# Editing a minibinder against a PF05853 family protein

Target, a PF05853 family protein from Caballeronia terrestris: MPTAPRTPLLTISHGILQAPLFQLCLGVPWGASSDTESLLQMKRYLPENARWSAFGISRAQFPIVAQSVILGGHVRVGLEDNLYLAKGKLAPGNAALVKRAVSIIESIGAEVATPDEARGILGLPRRNRR

Binder at the start, a 74-residue minibinder: DDEERRVLAAAPPVADPGASVLARYRRRLEAAGGEDRERLRRLLEEQLGPWIDPEDLLNPPPDAASYVVNVRRR

Folding the sequences together gives this model.
Amino acid sequence: MPTAPRTPLLTISHGILQAPLFQLCLGVPWGASSDTESLLQMKRYLPENARWSAFGISRAQFPIVAQSVILGGHVRVGLEDNLYLAKGKLAPGNAALVKRAVSIIESIGAEVATPDEARGILGLPRRNRR
Amino acid sequence: DDEERRVLAAAPPVADPGASVLARYRRRLEAAGGEDRERLRRLLEEQLGPWIDPEDLLNPPPDAASYVVNVRRR
Repeated sequence: MPTAPRTPLLTISHGILQAPLFQLCLGVPWGASSDTESLLQMKRYLPENARWSAFGISRAQFPIVAQSVILGGHVRVGLEDNLYLAKGKLAPGNAALVKRAVSIIESIGAEVATPDEARGILGLPRRNRR
Repeated sequence: DDEERRVLAAAPPVADPGASVLARYRRRLEAAGGEDRERLRRLLEEQLGPWIDPEDLLNPPPDAASYVVNVRRR
């Protein structure tokens, strides 16, 4: 019997996306831990040249942002995955979590894609200017 | 809030909110009664705590969502 849930590797590609984006979920109780070895294991099983992001549950959210960027992945954050900016501190909204993720990305020397670049990365059709 | 809207516009939303891990644990807590709920609460605190209060899962913000922030060229 295969171990580990298959759902954390499920793509969120549907409708608008032409190619899948794999979303790797770390820090799940009774599932994948949030350590770097676990993320590398998941990444190793992806198809060659797969597009992927990683995200961590609760206290793993921001450490996984950094690990994903270092390993060449995209980032996922938000209140669905974590309610807190820090131990004992509820986030006031999704934007606070996204701002923190952007800060981490930039602090370690990477850059956030523009909306047009993100469309290219995700394989979305280009919007007509009309 | 215009700044909040601007920040979130730079990140495409996740299309499958039903796959949220925290939402699954919330539903388990809501379905559990009495002693089972207290046991599940303690197990979640053991796995996620002390950083998270599982009672916060029962009162989620109405705008809970997830966003992908795409990273330019590695």

Every structure, contact and effect on binding described here is a computational prediction; none has been measured.

The target's site has several parts. One helix offers N94, A95, V98 and K99, with V102 and I105 further along. A strand runs from H74 to G78 and leads into a loop from L79 to K87. A second loop holds G27, V28, P29 and W30, with I57, S58 and R59 close by. E111 and A113 lie in another loop, followed by a helix with E117, A118, I121 and L122.

In the starting model, the binder's helix 1 lies along the first target helix through V7 and L8. Its helices 2 and 3 cover P29, W30 and I57, and W51 reaches R59, Y84 and K87. Near the binder's C-terminus, Y67 and V69 pair backbone to backbone with target residues V77 and V75, and R72 forms salt bridges with E111 and E117.

Each round tries one or more edits on the running best, which at first is the starting design.

## 1. L22A and A65G

Binder residue L22, in helix 2, touches target residues I57, E80 and D81. A65, in a loop, shares backbone hydrogen bonds with L79 and E80. What happens if L22A and A65G are made together?

The pair is predicted to be very harmful, and the running best stays. The model no longer places either residue with confidence, so the old contacts can't be relied on. Alanine is much smaller than leucine and would cover less of I57, which may be part of the cause. The two edits can't be separated here.

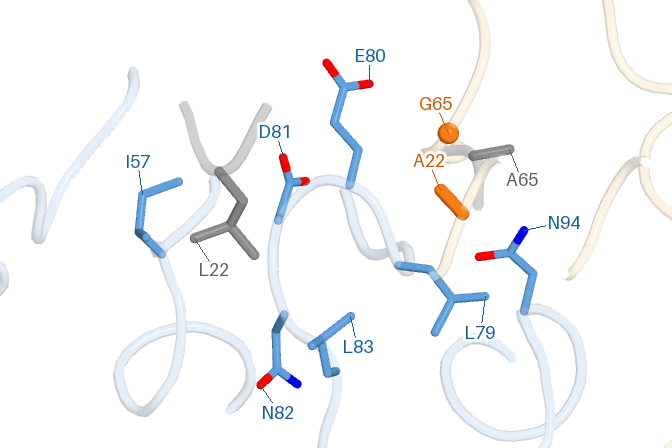
Close-up of L22A and A65G near target residues I57, L79, E80 and D81, with the old side chains gray, the new ones orange and the target blue. These views use one predicted model apiece and draw its polar contacts as dashes; only those that persist from model to model count as bonds in the text.

## 2. R72V

R72 sits near the binder's C-terminus, among the target's acidic residues. Can an uncharged valine replace it?

The modelled interface deteriorates, and the edit is dropped. Arginine forms salt bridges with E111 and E117 and a backbone pairing with E111. Valine has none of these, and instead rests on H74 and I105. The whole pose shifts too, and E4, V7 and L22 each lose a contact elsewhere. The likely reason is charge: valine can't answer two glutamates.

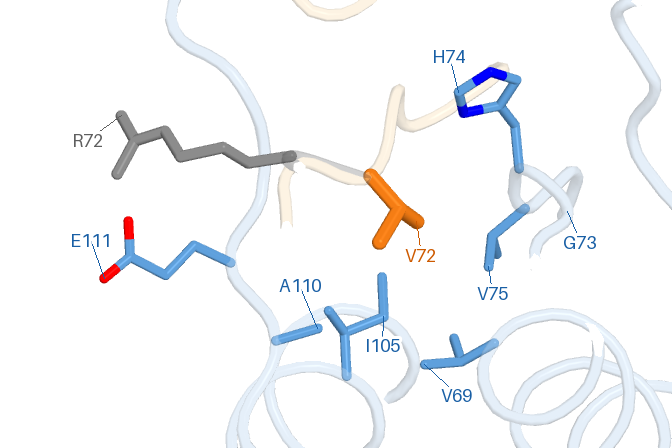
Close-up of R72V near target residues H74, I105 and E111.

## 3. N70D

N70 lies in the loop after the binder's strand, with its side chain against H74 and A118 and its backbone bonded to that of A113. Does it matter if the side chain becomes an acid?

N70D is predicted to be harmless but no gain, so the running best stands. D70 keeps the backbone bond to A113 and loses the side-chain contacts with H74 and A118. Far from the edit, A19 picks up a contact with T11. Why the lost contacts cost so little isn't clear from the model.

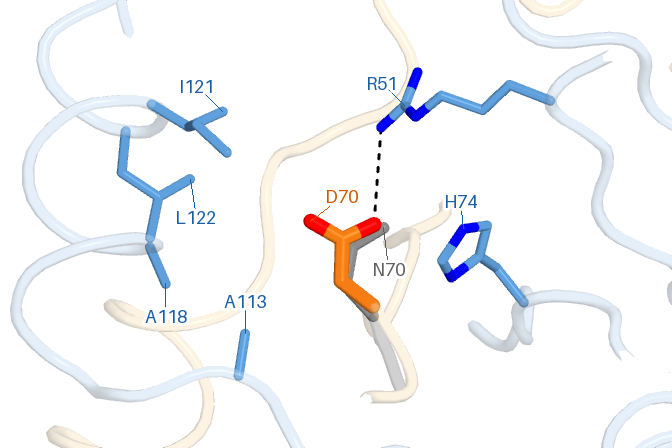
Close-up of N70D near target residues H74, A113, A118 and L122.

## 4. V7A and A65L

V7, in helix 1, lies against V98 and K99 of the target. What if it shrinks to alanine while A65 grows to leucine?

This version is less likely to bind, by the model, and is not kept. A7 has no lasting contact with the target. L65 holds the same backbone bonds to L79 and E80 as before, and its larger side chain adds no contact. S66 also loses its hydrogen bond to D81. A plausible reason is size, since alanine is too short to cover V98 as valine does, but the share of each edit is unknown.

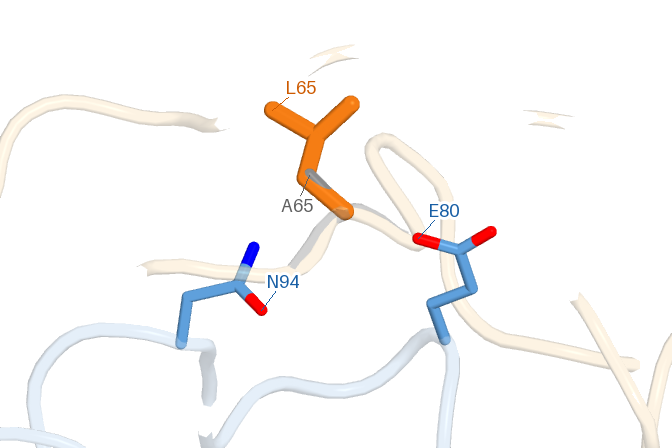
Close-up of A65L near target residues E80 and N94.

## 5. V14E and D63T

V14, in a loop, touches R76 on the target, and the backbone of D63 bonds to N94. Could a glutamate at 14 and a threonine at 63 do better?

Together they are computed to be strongly unfavorable, and the running best is unchanged. Neither new residue is placed with confidence. An acid near R76 looks reasonable on charge alone, so the contacts offer no explanation, and either edit could be at fault.

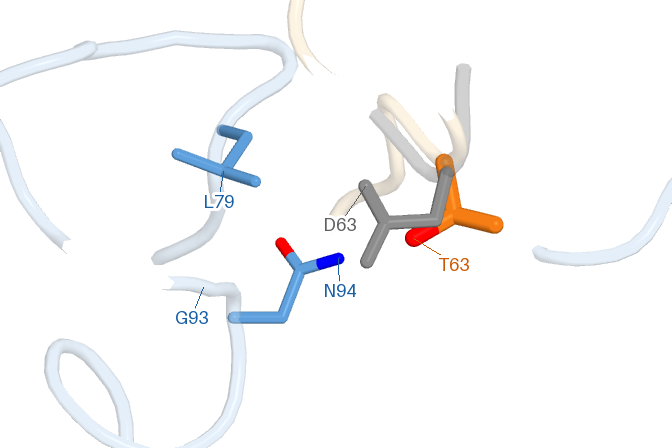
Close-up of D63T near target residues L79, G93 and N94.

## 6. P17K and A65Y

P17 is a loop residue that only grazes E80. What do a lysine there and a tyrosine at 65 bring?

The pair is predicted to weaken binding, and it is set aside. K17 makes no lasting contact, even with the acidic E80 nearby. Y65 keeps the backbone bonds to L79 and E80 and adds one to N94. S66 gains side-chain hydrogen bonds to the backbones of G78 and E80, while S20 loses its own to E80. On contacts alone this looks like a fair trade, so the decline goes unexplained.

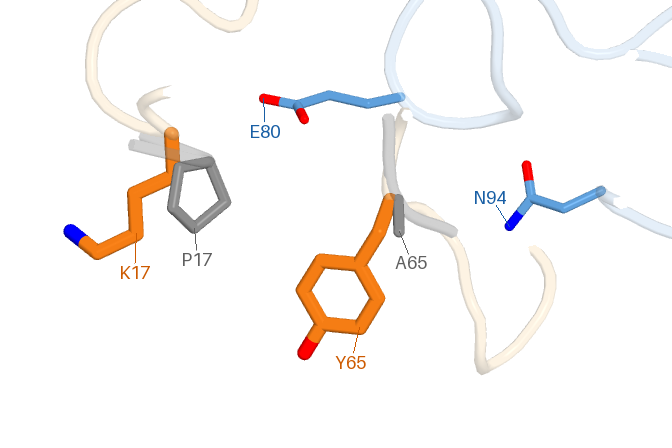
Close-up of P17K and A65Y near target residues E80 and N94.

## 7. N70L

Position 70 faces H74 and A118, with the greasy I121 and L122 within reach. Does a leucine profit from them?

It is predicted to be harmful, so asparagine stays in the running best. L70 keeps every contact N70 had and adds I121 and L122, yet the result is worse. Extra greasy contact is evidently not enough. One inference is that a spot beside a histidine suits a polar side chain better, which would also fit the harmless aspartate.

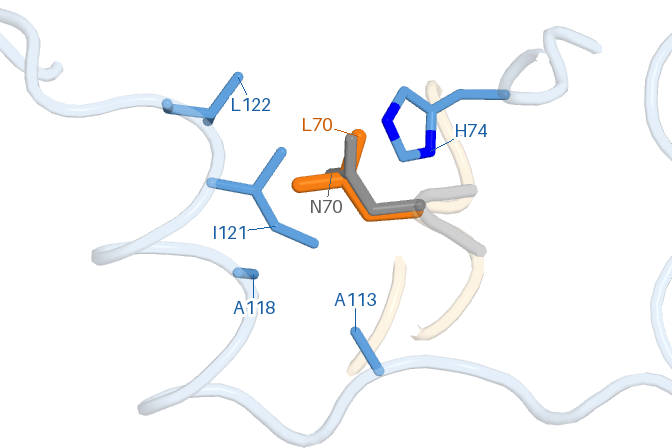
Close-up of N70L near target residues H74, A118, I121 and L122.

## 8. P12N and A15P

Residues 12 and 15 lie in the loop between helices 1 and 2, and neither has a lasting contact with the target. Can changing both matter?

The modelled interface improves, and both edits are carried forward into a new running best. N12 now grazes A118, while P15 still touches nothing on the target. Contacts this thin don't explain the gain, and nothing shows which edit supplies it.

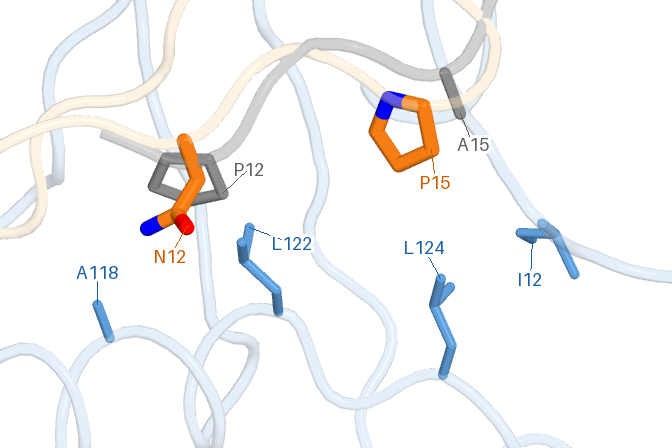
Close-up of P12N and A15P near target residues A118, L122 and L124.

## 9. L22Y and L57R

In the running best, L22 rests on I57, D81 and N82, and L57, in helix 4, grazes L83. How do a tyrosine at 22 and an arginine at 57 fare?

They are predicted to weaken binding, and the running best holds. Y22 keeps D81 and gains E80, but gives up I57 and N82. R57 no longer touches the target. Elsewhere R28 reaches W30 and N70 reaches L122, while D56 loses its packing against Y84 and L90. The loss of greasy contact with I57 may count against the pair.

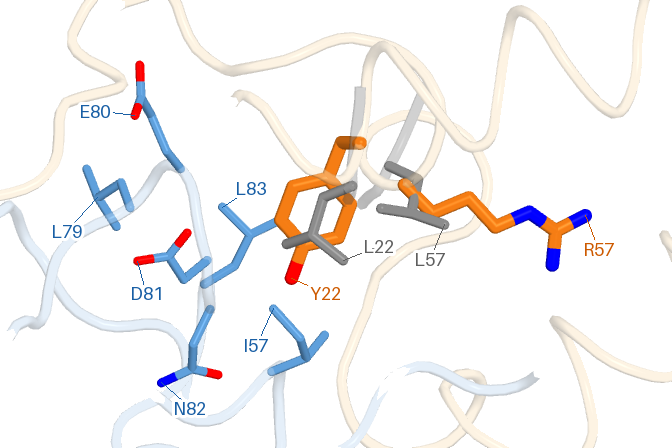
Close-up of L22Y and L57R near target residues I57, E80, D81 and L83.

## 10. Y67W and N70V

Y67, in the binder's strand, pairs with the backbone of V77 and lies over N94 and V98. What if it becomes tryptophan while N70 becomes valine?

The double edit is computed to be unfavorable and goes no further. W67 keeps all the contacts of Y67. V70 keeps those of N70 and adds side-chain contact with A113, I121 and L122. As with N70L, more greasy contact at 70 comes with a worse result, which suggests polarity matters there, though W67 could share the blame.

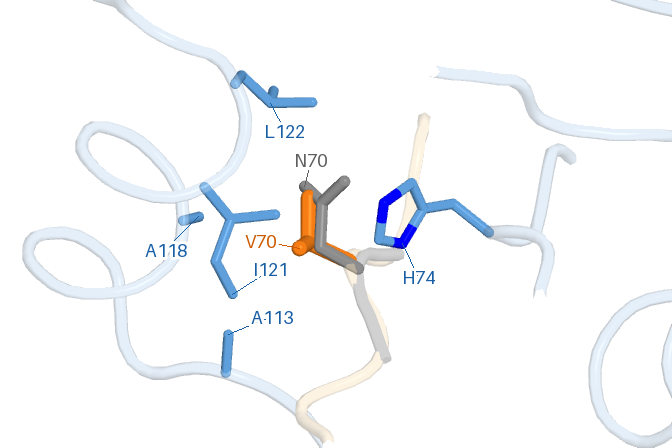
Close-up of N70V near target residues H74, A118, I121 and L122.

## 11. N12T and L48Y

N12 still only grazes A118, and L48, in helix 3, rests on P29 and I57. Do a threonine and a tyrosine improve on them?

This version is more likely to bind, by the model, and becomes the running best with both edits. T12 settles against L122. Y48 leaves P29, but stays on I57, adds S58, and forms a side-chain hydrogen bond to the backbone of G27. L22 also gains E80 and L83, and the backbone of Q47 bonds to R59. Tyrosine offers both an aromatic ring and a polar hydroxyl, a likely advantage here, but T12 may contribute as well.

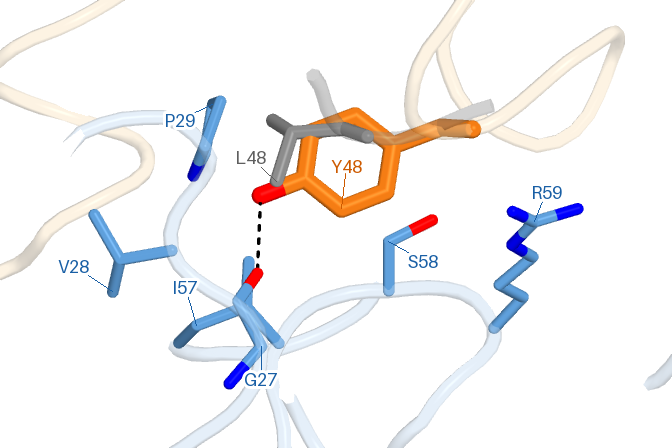
Close-up of L48Y near target residues G27, P29, I57 and S58.

## 12. L8Y and D63S

L8, in helix 1, sits on A95 and V98. Would a tyrosine there, with a serine at 63, hold the target helix better?

No: the pair is predicted to be harmful and is left out. Y8 touches N94 and A95 and adds a side-chain hydrogen bond to the backbone of A95, but it loses V98. S63 keeps the backbone bond to N94, and A64 drops its contact with E80. Losing the greasy match with V98 may outweigh the new hydrogen bond.

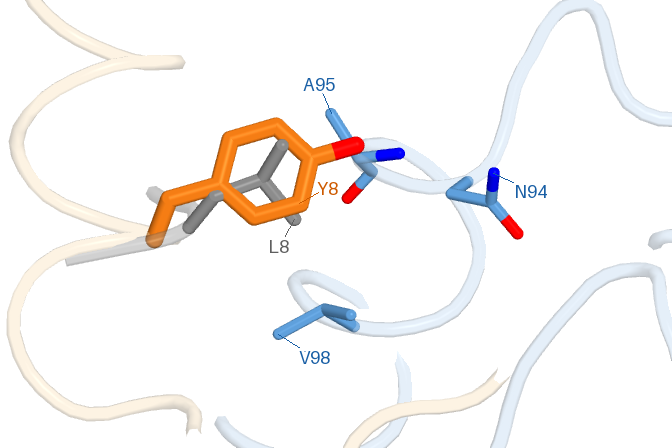
Close-up of L8Y near target residues N94, A95 and V98.

## 13. R24K

R24, in helix 2, has no lasting contact in the running best. Does it matter which basic residue sits there?

Hardly, as the edit is predicted to be neutral and is not adopted. K24 has no lasting contact either. S20 gains a touch on E80 and A64 loses one. The positive charge is the same, which fits the flat result.

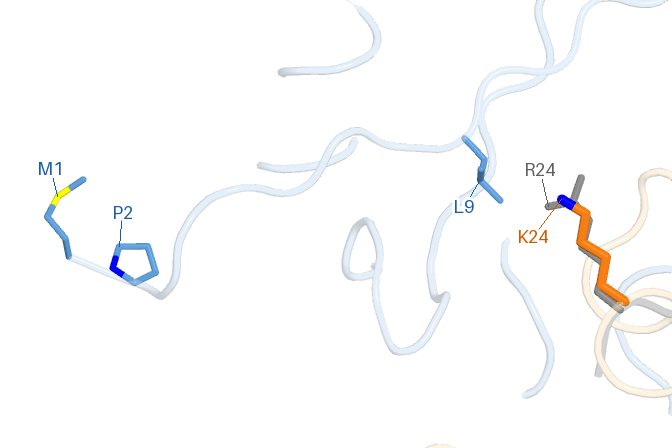
Close-up of R24K near target residues M1, P2 and L9.

## 14. A10V and P61A

A10, at the end of helix 1, grazes V112, while P61, in a loop, covers L79 and L83. What follows from enlarging one and trimming the other?

The modelled interface deteriorates, and the running best remains. V10 does settle more firmly on V112. A61, however, loses L83 and only brushes L79. W51 also loses its backbone bond to S58 and its contact with L85, while S20 gains E80. The smaller side chain at 61 is a plausible cause, though not an isolated one.

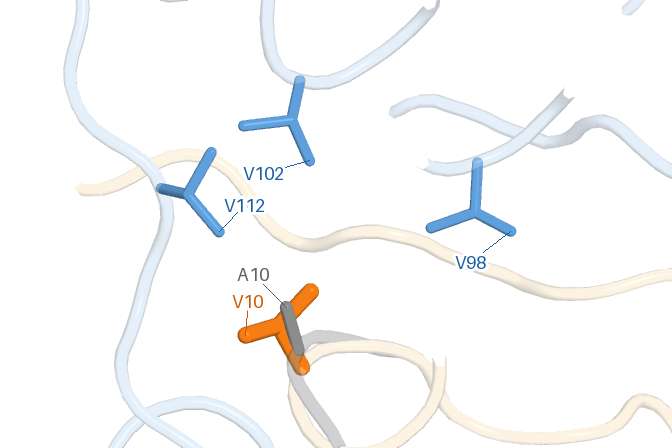
Close-up of A10V near target residues V98, V102 and V112.

## 15. P50G

P50 sits in the loop before W51 and rests on K87. What if its side chain is removed altogether?

P50G is predicted to be helpful, and because it is made alone, the gain belongs to it. It enters the running best. G50 only grazes K87, but the backbone of neighboring G49 now bonds to K87. W51 loses its backbone bond to S58 and its contact with L85. Perhaps the smaller residue lets the loop come closer to K87, and that makes up for the losses.

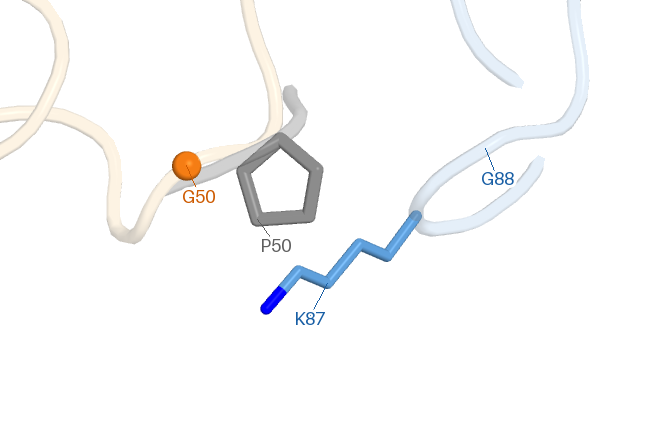
Close-up of P50G near target residues K87 and G88.

## 16. L8H and Y67W

L8 now covers N94, A95 and V98, and Y67 lies over N94 and V98. Can histidine and tryptophan take over?

The two are predicted to weaken binding, and the running best keeps L8 and Y67. H8 merely grazes A95. W67 again matches the contacts of Y67 exactly. E4 loses A95, and S66 loses its hydrogen bond to D81. Histidine is more polar than leucine and probably a poorer match for V98.

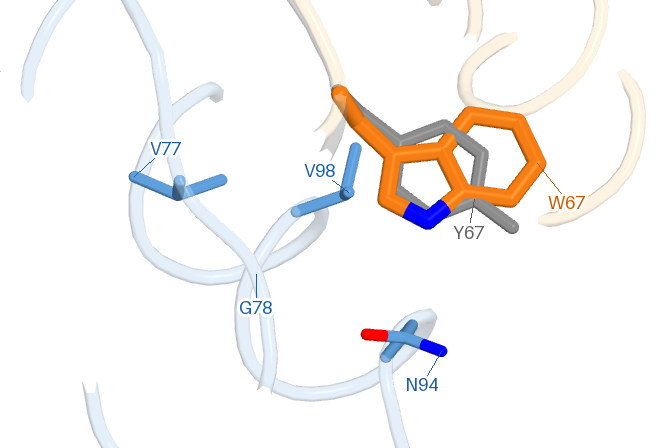
Close-up of Y67W near target residues V77, N94 and V98.

## 17. A11Y and Q47M

A11, just after helix 1, grazes V98. Q47, in helix 3, rests on P29, bonds through its side chain to the backbone of G27 and through its own backbone to R59. What do a tyrosine and a methionine change?

Very little: the pair is computed to be neutral, so the running best is kept. Y11 lies against V98. M47 loses the bond to G27, keeps P29 and R59, and gains W30. E4 and V14 pick up contacts, while V7, V21 and L22 each lose one. Gains and losses seem to cancel.

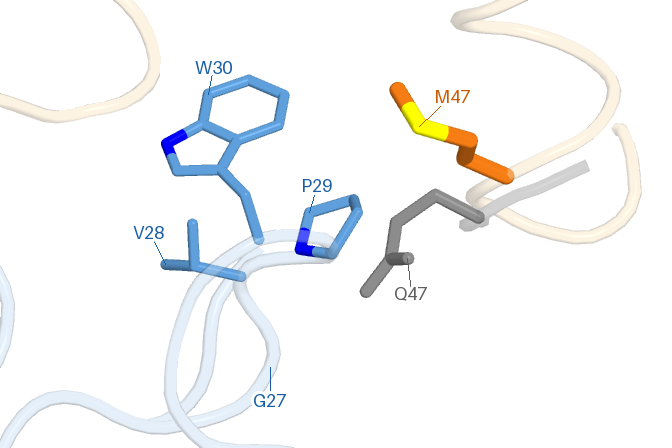
Close-up of Q47M near target residues G27, P29 and W30.

## The final design

The overall best is the version reached with P50G. It differs from the start by P12T, A15P, L48Y and P50G, and is predicted to be a far better binder than the starting design.

Final binder: DDEERRVLAAATPVPDPGASVLARYRRRLEAAGGEDRERLRRLLEEQYGGWIDPEDLLNPPPDAASYVVNVRRR

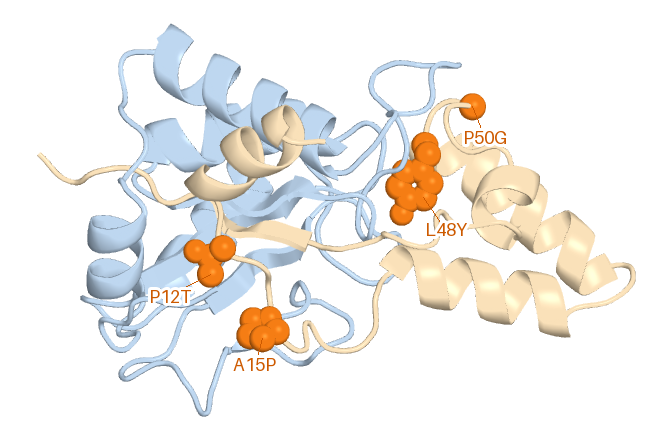
The whole final complex, with the target pale blue, the binder pale orange and the side chains that differ from the start shown as orange spheres.

## What this target wants from a binder

The predictions favor a greasy face on helix 1. Leucine at 8 suits A95 and V98, and both polar replacements came in losing pairs. Valine at 7 also looks worth keeping, though its loss was tested only alongside A65L. Leucine at 22 belongs with these: alanine and tyrosine each appeared in a losing pair.

At the other end, the target's E111 and E117 call for a positive charge, and R72V, tested alone, shows the predicted cost of losing it. Position 70 seems to want a polar side chain: aspartate is tolerated, leucine is harmful alone, and valine fails in company.

Around G27, I57 and S58, an aromatic residue that can also hydrogen bond, such as Y48, looks favorable, with some credit possibly due to T12. At 50, small is better, as glycine alone shows. The benefit of P15 remains tied to the edit at 12 made with it.

The predictions advise against filling space for its own sake. Glycine, leucine and tyrosine at 65 all sit in losing pairs, so the alanine there is best left alone, as is Y67, since tryptophan adds no contact and twice appears in a losing pair. Trimming P61 and changing V14 or D63 are also risky, though none was tested alone. More contact does not guarantee a better prediction: what counts is whether the side chain's size, charge and polarity suit its neighbors.